# Designing a minibinder against a plant OTU ubiquitin thioesterase

The starting design is a helical minibinder of 85 residues, modelled against ubiquitin thioesterase OTU from flowering plants (Mesangiospermae), possibly a single domain of that protein.

Target sequence: MSKPEKSRLTVEEEEEDDPSRLPVIRVAGDGRCLFRAVVYGACLRSGDPSPTLSKQKQLADDLRNKVVDEFIKRRAKTEWFLEGDFGTYTKQMRKSHTWGGEPELLMCSHVLRMPIRVVMQEGKKNGGMKVIADYGQEYGNECPIQVLYHDYGHYDVLKTSPISNPSHS

Starting design: MLTEEEIRRIVERIMRKHGGNPDLVLEMVAIMQLPDFRQEALRNLRKKVKRKPSPELKLILKIFEEALEIVERLEEERRERERRR

Co-folded model of the target and the binder:
């Protein structure tokens, strides 16, 4: 009696999109963690080599500055929801150990022109993953960068597959 | 989550009443669909208007509060339909 065969394409597509089935890649908790998670996720999405800790730091600091530049470019659309004085907020956010949050994830999506999904772990184990936000859907819905938010304020990244049509030749 | 038609109607209503920048109103409605983000945004906006009022910030707050009232009404209507058999 032979074993049944399943459709490989259907199963792979469903499993790749389920955040509870994706491995967690931890990033350093040095105040850059949101930006480290996003740059790591961008590398995964593009099919680039996983960045070293030193490369993550460099890319995260660069992304942070571009995010602040993006807030300034979009001041009329962003000032109203930011905490406190805009000049003070943007000056503080350029500092490499300042924690980022939802406003910075929104700007990351604009800087990168990539969709970003925020996932939160519910419960004590890997079993309770919930999508709590999607940013940058205007840039497409395929293979979003997926960041894992922990309730203590840290971000990690979920190991997603590369986008289907990477550049090559 | 609001449908694309519900979002369009909110934007059209706000634009008809107040004019202004439709892209700003679209971004407001997007943030309103994120419960934690919308509460933080509203809190920050109210503090800004109280601390340094300007005609632009006052209009932004008025538009945000009016749009949020519509969003909350739609959310309540959905909860009421879900409570019916």
């Amino acid at each position: 009696m032979s074993k049944p065969e399943k459709s490989r394409l259907t199963v792979e597509e469903e499993e790749e999109d389920d955040p509870s089935r994706l491995p967690v890649i931890r990033v350093a908790g040095d105040g850059r963690c949101l930006f480290r998670a996003v740059v790591y996720g961008a590398c995964l999405r593009s099919g680039d080599p996983s960045p070293t800790l030193s490369k993550q730091k460099q890319l995260a600091d660069d992304l942070r500055n571009k995010v602040v530049d993006e807030f300034i470019k979009r001041r009329a659309k962003t000032e109203w929801f930011l905490e406190g004085d805009f000049g003070t907020y943007t000056k503080q956010m350029r500092k490499s150990h300042t924690w980022g949050g939802e406003p910075e994830l929104l700007m990351c999506s604009h800087v990168l022109r990539m969709p970003i999904r925020v996932v939160m772990q519910e419960g004590k184990k890997n079993g309770g993953m919930k999508v709590i936000a999607d940013y940058g859907q205007e840039y497409g819905n395929e293979c979003p960068i997926q960041v894992l938010y922990h309730d203590y304020g840290h971000y990690d990244v979920l190991k997603t597959s590369p986008i289907s049509n990477p550049s090559h030749s | 989550m609001l449908t694309e038609e519900e979002i369009r109607r909110i934007v059209e209503r706000i634009m008809r009443k107040h004019g202004g920048n439709p892209d700003l109103v679209l971004e407001m409605v997007a943030i309103m669909q994120l419960p934690d983000f919308r509460q933080e945004a509203l809190r920050n906006l109210r503090k800004k208007v109280k601390r340094k009022p300007s005609p632009e910030l006052k209009l932004i707050l008025k538009i945000f509060e009016e749009a949020l009232e519509i969003v909350e009404r739609l959310e309540e209507e959905r909860r009421e339909r879900e409570r019916r058999r």

The binder's second, third and fourth helices gather around a target helix carrying Trp80 and Phe81. Binder residues Leu24, Met28, Ile31, Ala41, Leu45, Lys48 and Phe64 all touch Trp80. Nearby, the binder's Phe37 lies against target Phe81, Glu102, Pro103 and Tyr135, while its Asn44 and Lys48 hydrogen-bond to the target backbone.

All structures and outcomes here are computed predictions, not measurements.

## 1. I31A/N44T

Binder Ile31 rests against target Trp80 and Phe81. Binder Asn44 hydrogen-bonds to the backbone of Phe81 and touches Leu82 and Glu83. Against the target, I31A/N44T is predicted to perform far worse than the starting design.

The variant has no reliable pose. Alanine offers less hydrophobic surface and threonine has a shorter polar reach, so either could be responsible.

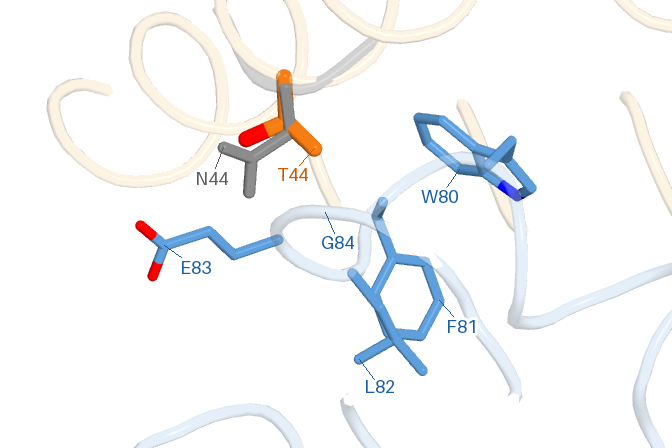
N44T laid onto the earlier pose beside target Trp80 to Gly84, with the old side chain gray, the new one orange and target residues blue. The close-ups each come from a single predicted structure, whose polar contacts are dashed; the discussion ignores those that don't recur across predictions.

## 2. L34F/N44D/L45V

Binder Leu34 touches target Ala133 and Tyr135, Asn44 bonds to the Phe81 backbone, and Leu45 meets Trp80. The computed verdict is that these changes strongly destabilize binding.

Again, no dependable pose emerges. Aspartate lacks asparagine's hydrogen-bond donor and brings negative charge near target Glu83, a plausible cost that cannot be separated from the other changes.

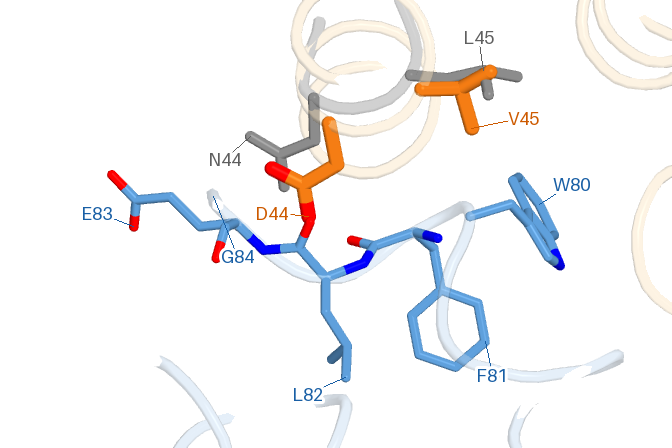
N44D and L45V laid onto the earlier pose, near target Trp80 to Gly84.

## 3. M1G/D23N/L26D

Binder Met1 and Leu26 have no consistent target contact, and Asp23 only grazes target Lys77. Against the starting design, M1G/D23N/L26D likely wins on predicted binding by a wide margin, and it becomes the best design so far.

The new residues are just as detached. Elsewhere, binder Glu27 gains contact with Lys77, while Leu24 leaves Trp80 and Ala41 draws back from Phe81. The benefit may be indirect, perhaps through how the second helix sits.

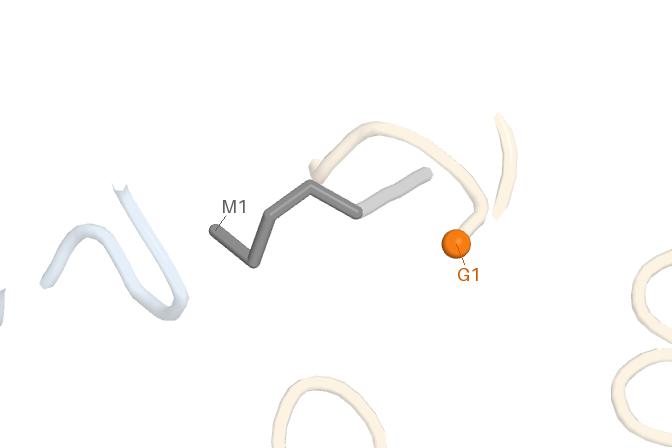
M1G with the old binder laid onto the new pose and no target residue close enough to draw.

## 4. E4F/E27R/F37M

Binder Glu4 brushes target Gln137, Glu27 lies against Lys77 and Phe81, and Phe37 meets Phe81, Glu102 and Pro103. This variant is predicted to perform far worse than the best design so far.

Its placement on the target is uncertain. Arginine would put positive charge beside Lys77, and methionine gives up a rigid aromatic ring, but no change is isolated.

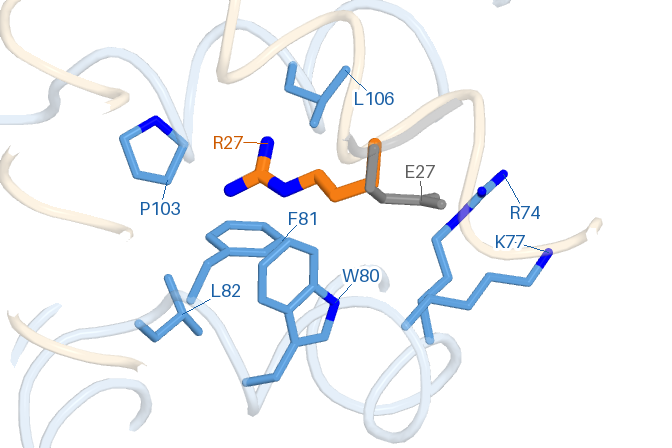
E27R laid onto the earlier pose, near target Arg74, Lys77, Trp80 and Phe81.

## 5. D26L

Binder Asp26, which has no lasting target contact, returns to leucine. The modelled verdict on D26L is strongly destabilizing for binding.

Leu26 makes no regular contact either, so contacts do not explain the result. The reversal does show that Asp26 matters to the gain in variant 3, whatever the other changes contribute.

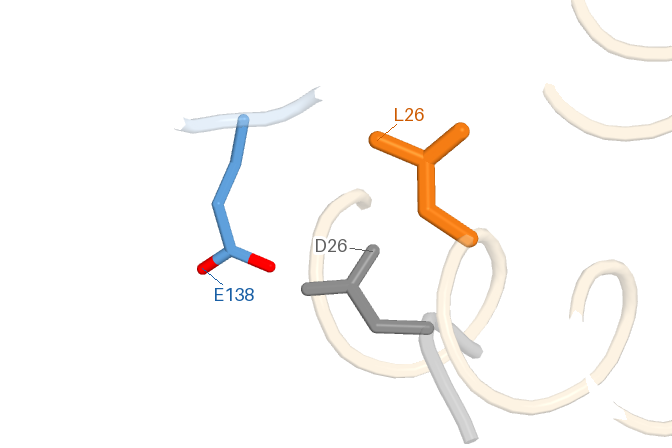
D26L with target Glu138.

## 6. I31Y

Binder Ile31 sits against both target Trp80 and Phe81. Compared with the best design so far, I31Y likely loses heavily on predicted binding.

Tyr31 touches Phe81 and Pro103 but misses Trp80. Binder Met28 and Ile60 also lose Trp80, and Phe37 loses Phe81. Although Leu57 reaches Trp80 and Ala41 and Phe64 reach Phe81, the large ring appears to disrupt a close fit.

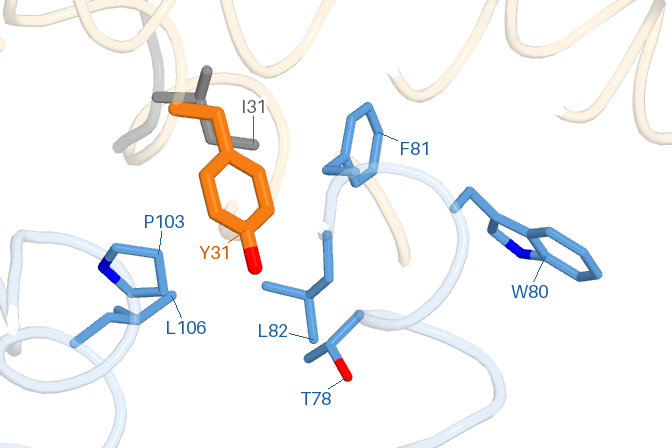
I31Y among target Trp80, Phe81, Pro103 and Leu106.

## 7. F37L

Binder Phe37 spans target Phe81, Glu102 and Pro103. Against the target, the F37L variant is expected to perform far worse than the best design so far.

Leu37 keeps only Glu102, and a new salt bridge from binder Glu27 to target Arg74 does not compensate. Hydrophobicity alone seems insufficient here: the broad ring is probably needed to cover Phe81 and Pro103 together.

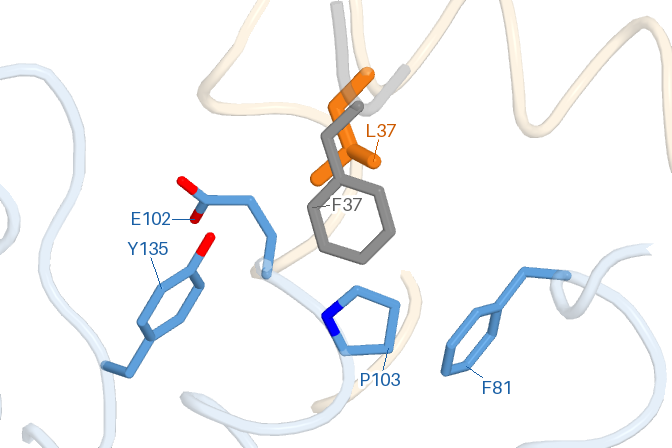
F37L beside target Phe81, Glu102, Pro103 and Tyr135.

## 8. K48F

Binder Lys48 lies along target Trp80 and hydrogen-bonds to the backbone of Leu82 and Gly84. The computed verdict on K48F is neutral for binding, so lysine stays.

Phe48 gives up the hydrogen bonds and rests against Glu79 and Trp80. Its added nonpolar surface may offset the lost polar contacts.

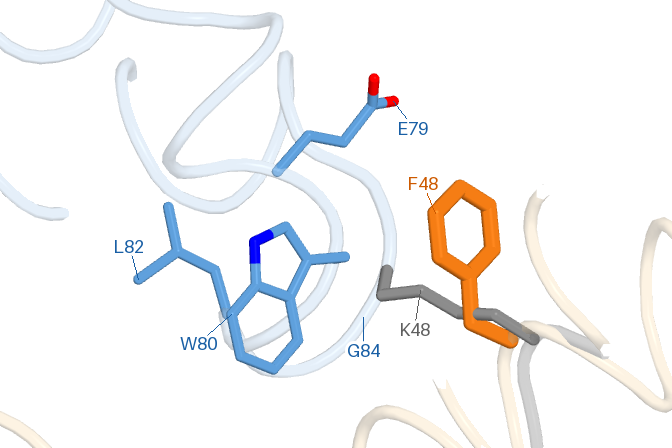
K48F near target Glu79, Trp80, Leu82 and Gly84.

## 9. D36I/R85Q

Neither binder Asp36 nor the terminal Arg85 has a persistent target contact. D36I/R85Q likely wins on predicted binding by a clear margin, and it becomes the best design so far.

Both new residues also stay off the target, and binder Leu34 loses contact with Ala133. These contacts do not account for the gain, and neither change can be credited alone.

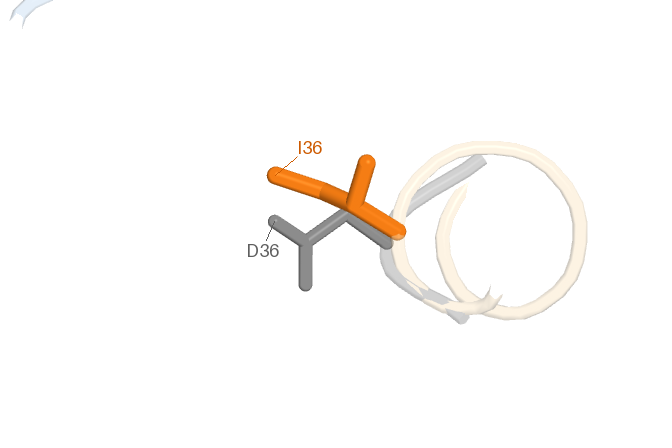
D36I, with no target residue close enough to draw.

## 10. E27K/L34I/K48H

Binder Glu27 touches target Lys77 and Phe81, and Leu34 now touches Glu102 and Ile132. Lys48 holds Trp80 and the backbone of Leu82 and Gly84. This variant is predicted to perform far worse than the best design so far.

The binder adopts a different pose. Lys27 meets Trp80, Ile34 moves against Phe81, Glu102, Pro103 and Leu106, and His48 is disengaged. As in variant 4, charge reversal beside Lys77 is a suspect, but again it comes with other changes.

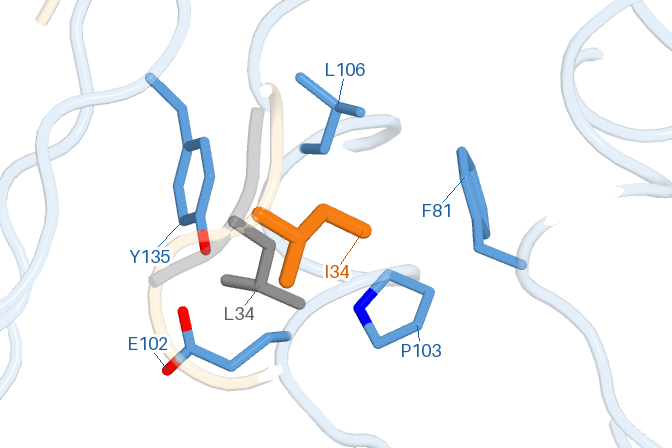
L34I with the old binder laid onto the new pose, near target Phe81, Glu102, Pro103 and Leu106.

## 11. I31V/E40D/A41Q

Binder Ile31 contacts target Trp80 and Phe81, Glu40 has no regular partner, and Ala41 just brushes Phe81. The modelled verdict is that the combination strongly destabilizes binding.

Val31 keeps only Phe81, Gln41 presses against that same ring, and Asp40 stays free. Binder Leu34 regains Ala133, but Phe37 loses Tyr135, and Asn44 loses both Leu82 and its bond to the Phe81 backbone. Shrinking one side chain and enlarging another may spoil the fit around Phe81.

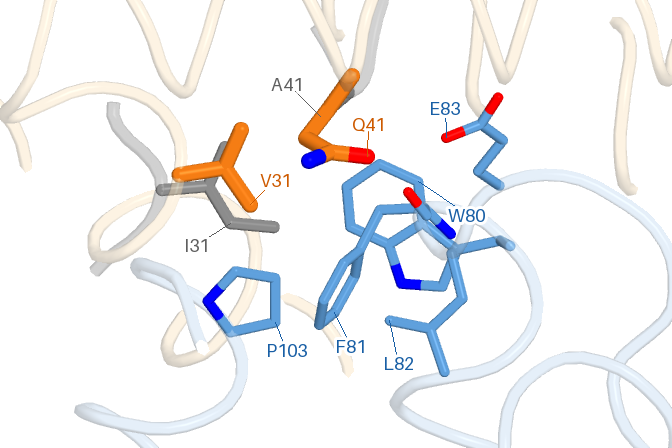
I31V and A41Q near target Trp80, Phe81, Leu82 and Pro103.

## 12. I10V

Binder Ile10, in the first helix, has no steady contact with the target. Against the best design so far, I10V likely ties on predicted binding and is not kept.

Val10 is equally uninvolved. Removing a methyl group away from the interface appears to matter little.

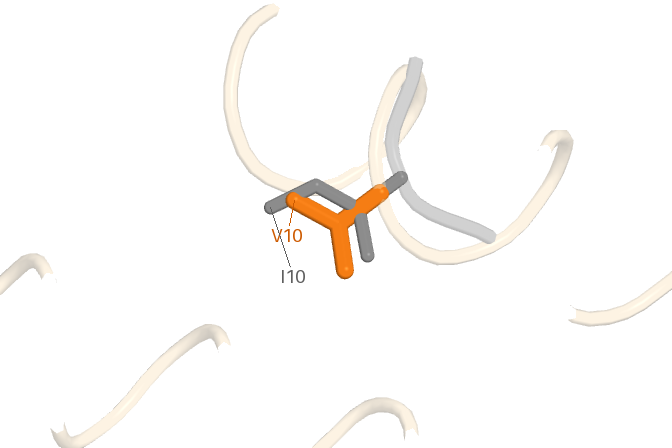
I10V, with no target residue close enough to draw.

## 13. M28V/L34Y/K48L

Binder Met28 touches target Trp80, Leu34 touches Glu102 and Ile132, and Lys48 combines Trp80 contact with backbone hydrogen bonds. The variant is expected to perform far worse than the best design so far.

Val28 still reaches Trp80, Tyr34 keeps only Ile132, and Leu48 meets Glu79 and Trp80 without hydrogen bonds. Since K48F loses those bonds at no evident cost, their absence is an unlikely full explanation. The shorter Val28 or bulkier Tyr34 may contribute.

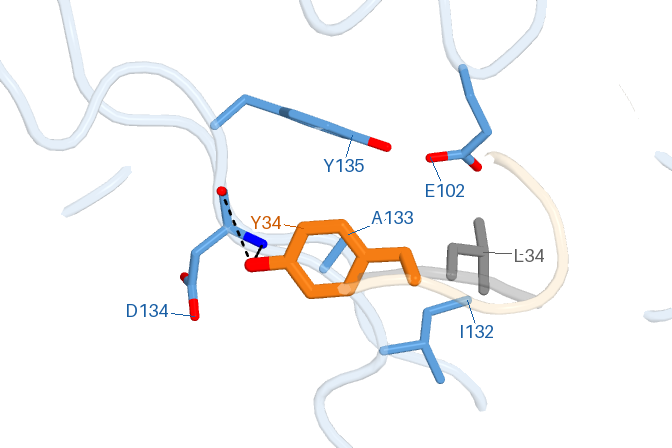
L34Y near target Glu102, Ile132, Ala133 and Tyr135.

## 14. S54T

Binder Ser54 lies in a loop with no consistent target contact. The computed verdict on S54T is neutral for binding, and serine is retained.

Thr54 also stays clear of the target. It preserves a small hydroxyl side chain, which probably leaves the loop much as it was.

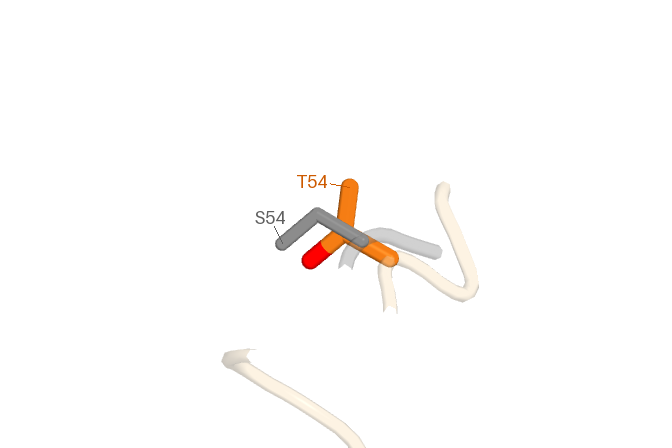
S54T, with no target residue close enough to draw.

## 15. L34S

Binder Leu34, between the second and third helices, leans on target Glu102 and Ile132. L34S likely wins on predicted binding by a large margin, and it becomes the best design so far.

Ser34 hydrogen-bonds to Glu102. The backbone of binder Phe37 now does so too, and Pro35 takes over the contact with Ile132. A small polar residue probably lets Glu102 approach the start of the third helix and find hydrogen-bond partners. This also fits the losses of the variants with phenylalanine, isoleucine or tyrosine here, though each carries other changes.

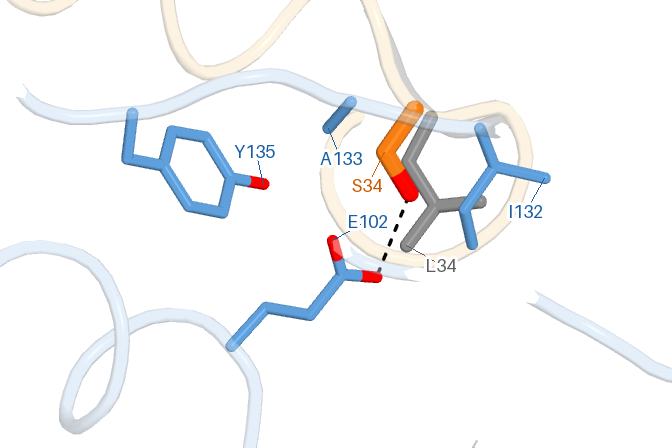
L34S beside target Glu102, Ile132, Ala133 and Tyr135.

## 16. V25I/L45V

Binder Val25 has no lasting target contact, while Leu45 touches target Trp80. This variant is predicted to perform on par with the best design so far and is not carried forward.

Ile25 stays off the target and Val45 still reaches Trp80. A smaller hydrophobic residue thus seems adequate at position 45, making L45V a less likely cause of the loss in variant 2.

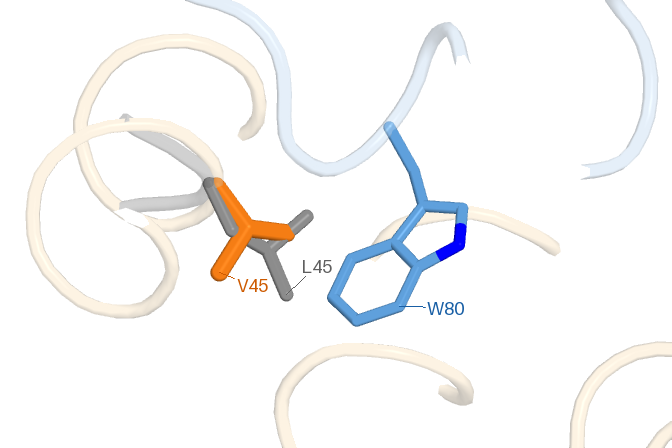
L45V next to target Trp80.

## 17. L45R

Binder Leu45 is part of the hydrophobic surface around target Trp80. The modelled verdict on L45R is clearly destabilizing for binding.

Arg45 holds no steady target contact. Binder Ser34 and Phe37 lose their hydrogen bonds to Glu102, and Lys48 loses its bond to Gly84. New contacts from binder Ile36 to Glu102, Phe37 to Leu106 and Glu40 to Pro103 do not make up the difference. A long, charged side chain probably fits poorly here and shifts the third helix.

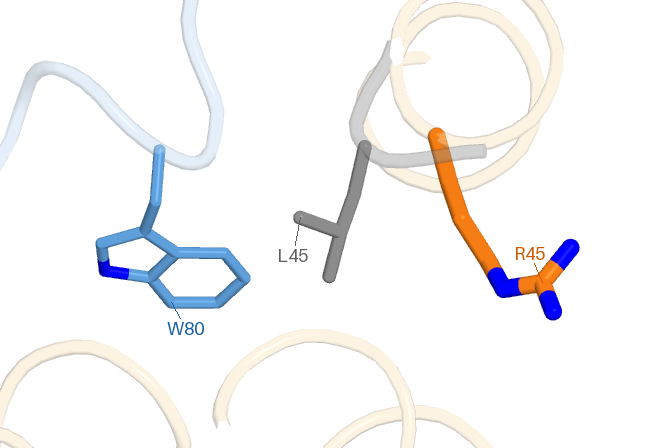
L45R next to target Trp80.

## 18. L68V

Binder Leu68, in the fourth helix, has no regular target contact. Against the best design so far, L68V likely ties on predicted binding, so leucine stays.

Val68 is also away from the interface. Binder Pro35 loses Ile132 without evident cost, suggesting that this contact is secondary.

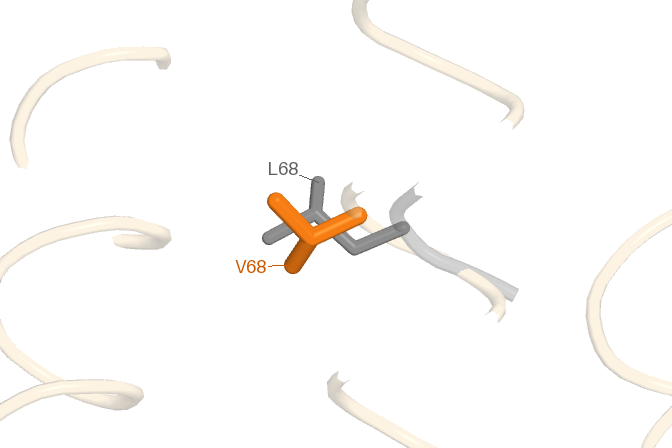
L68V, with no target residue close enough to draw.

## The final design

The best design overall is variant 15, which carries M1G/D23N/L26D/L34S/D36I/R85Q. It is predicted to bind far better than the starting design, with a confidently modelled interface.

Final sequence: GLTEEEIRRIVERIMRKHGGNPNLVDEMVAIMQSPIFRQEALRNLRKKVKRKPSPELKLILKIFEEALEIVERLEEERRERERRQ

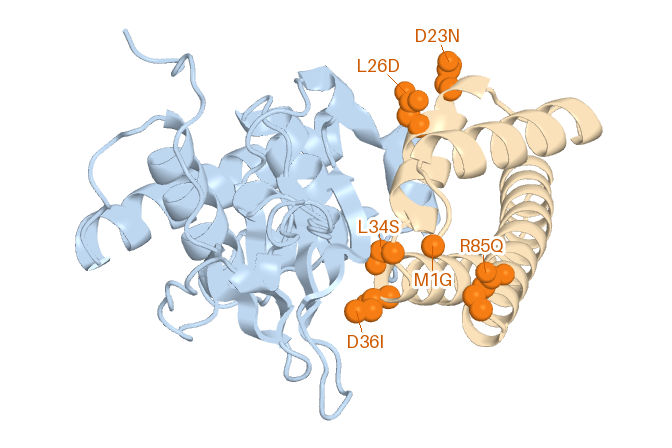
The final complex, with the target pale blue, the binder pale orange and side chains that differ from the start as orange spheres.

## What this target wants from a binder

The predictions favor a close hydrophobic fit around target Trp80 and Phe81. Binder Met28, Ile31, Leu45, Ile60 and Phe64 surround Trp80, while Phe37 links Phe81 to Glu102, Pro103 and Tyr135. Position 31 does best with isoleucine among the residues tried, and position 37 with the phenylalanine ring. Position 45 accepts leucine or valine.

Around that core, the models favor a small hydrogen-bonding residue, serine, at binder position 34 to engage target Glu102. Asn44 at the Phe81 backbone and Glu27 beside Lys77 look worth keeping, although neither is changed alone. Position 48 can offer either lysine's hydrogen bonds or phenylalanine's ring. Asp26 is favored over leucine for reasons the contacts do not reveal. Binder Ile36 ends up against target Tyr149, but its own contribution is unresolved.

The predictions argue against tyrosine at binder position 31, leucine at 37 and arginine at 45. More tentatively, they also disfavor bulky residues at 34 and positive charge at 27.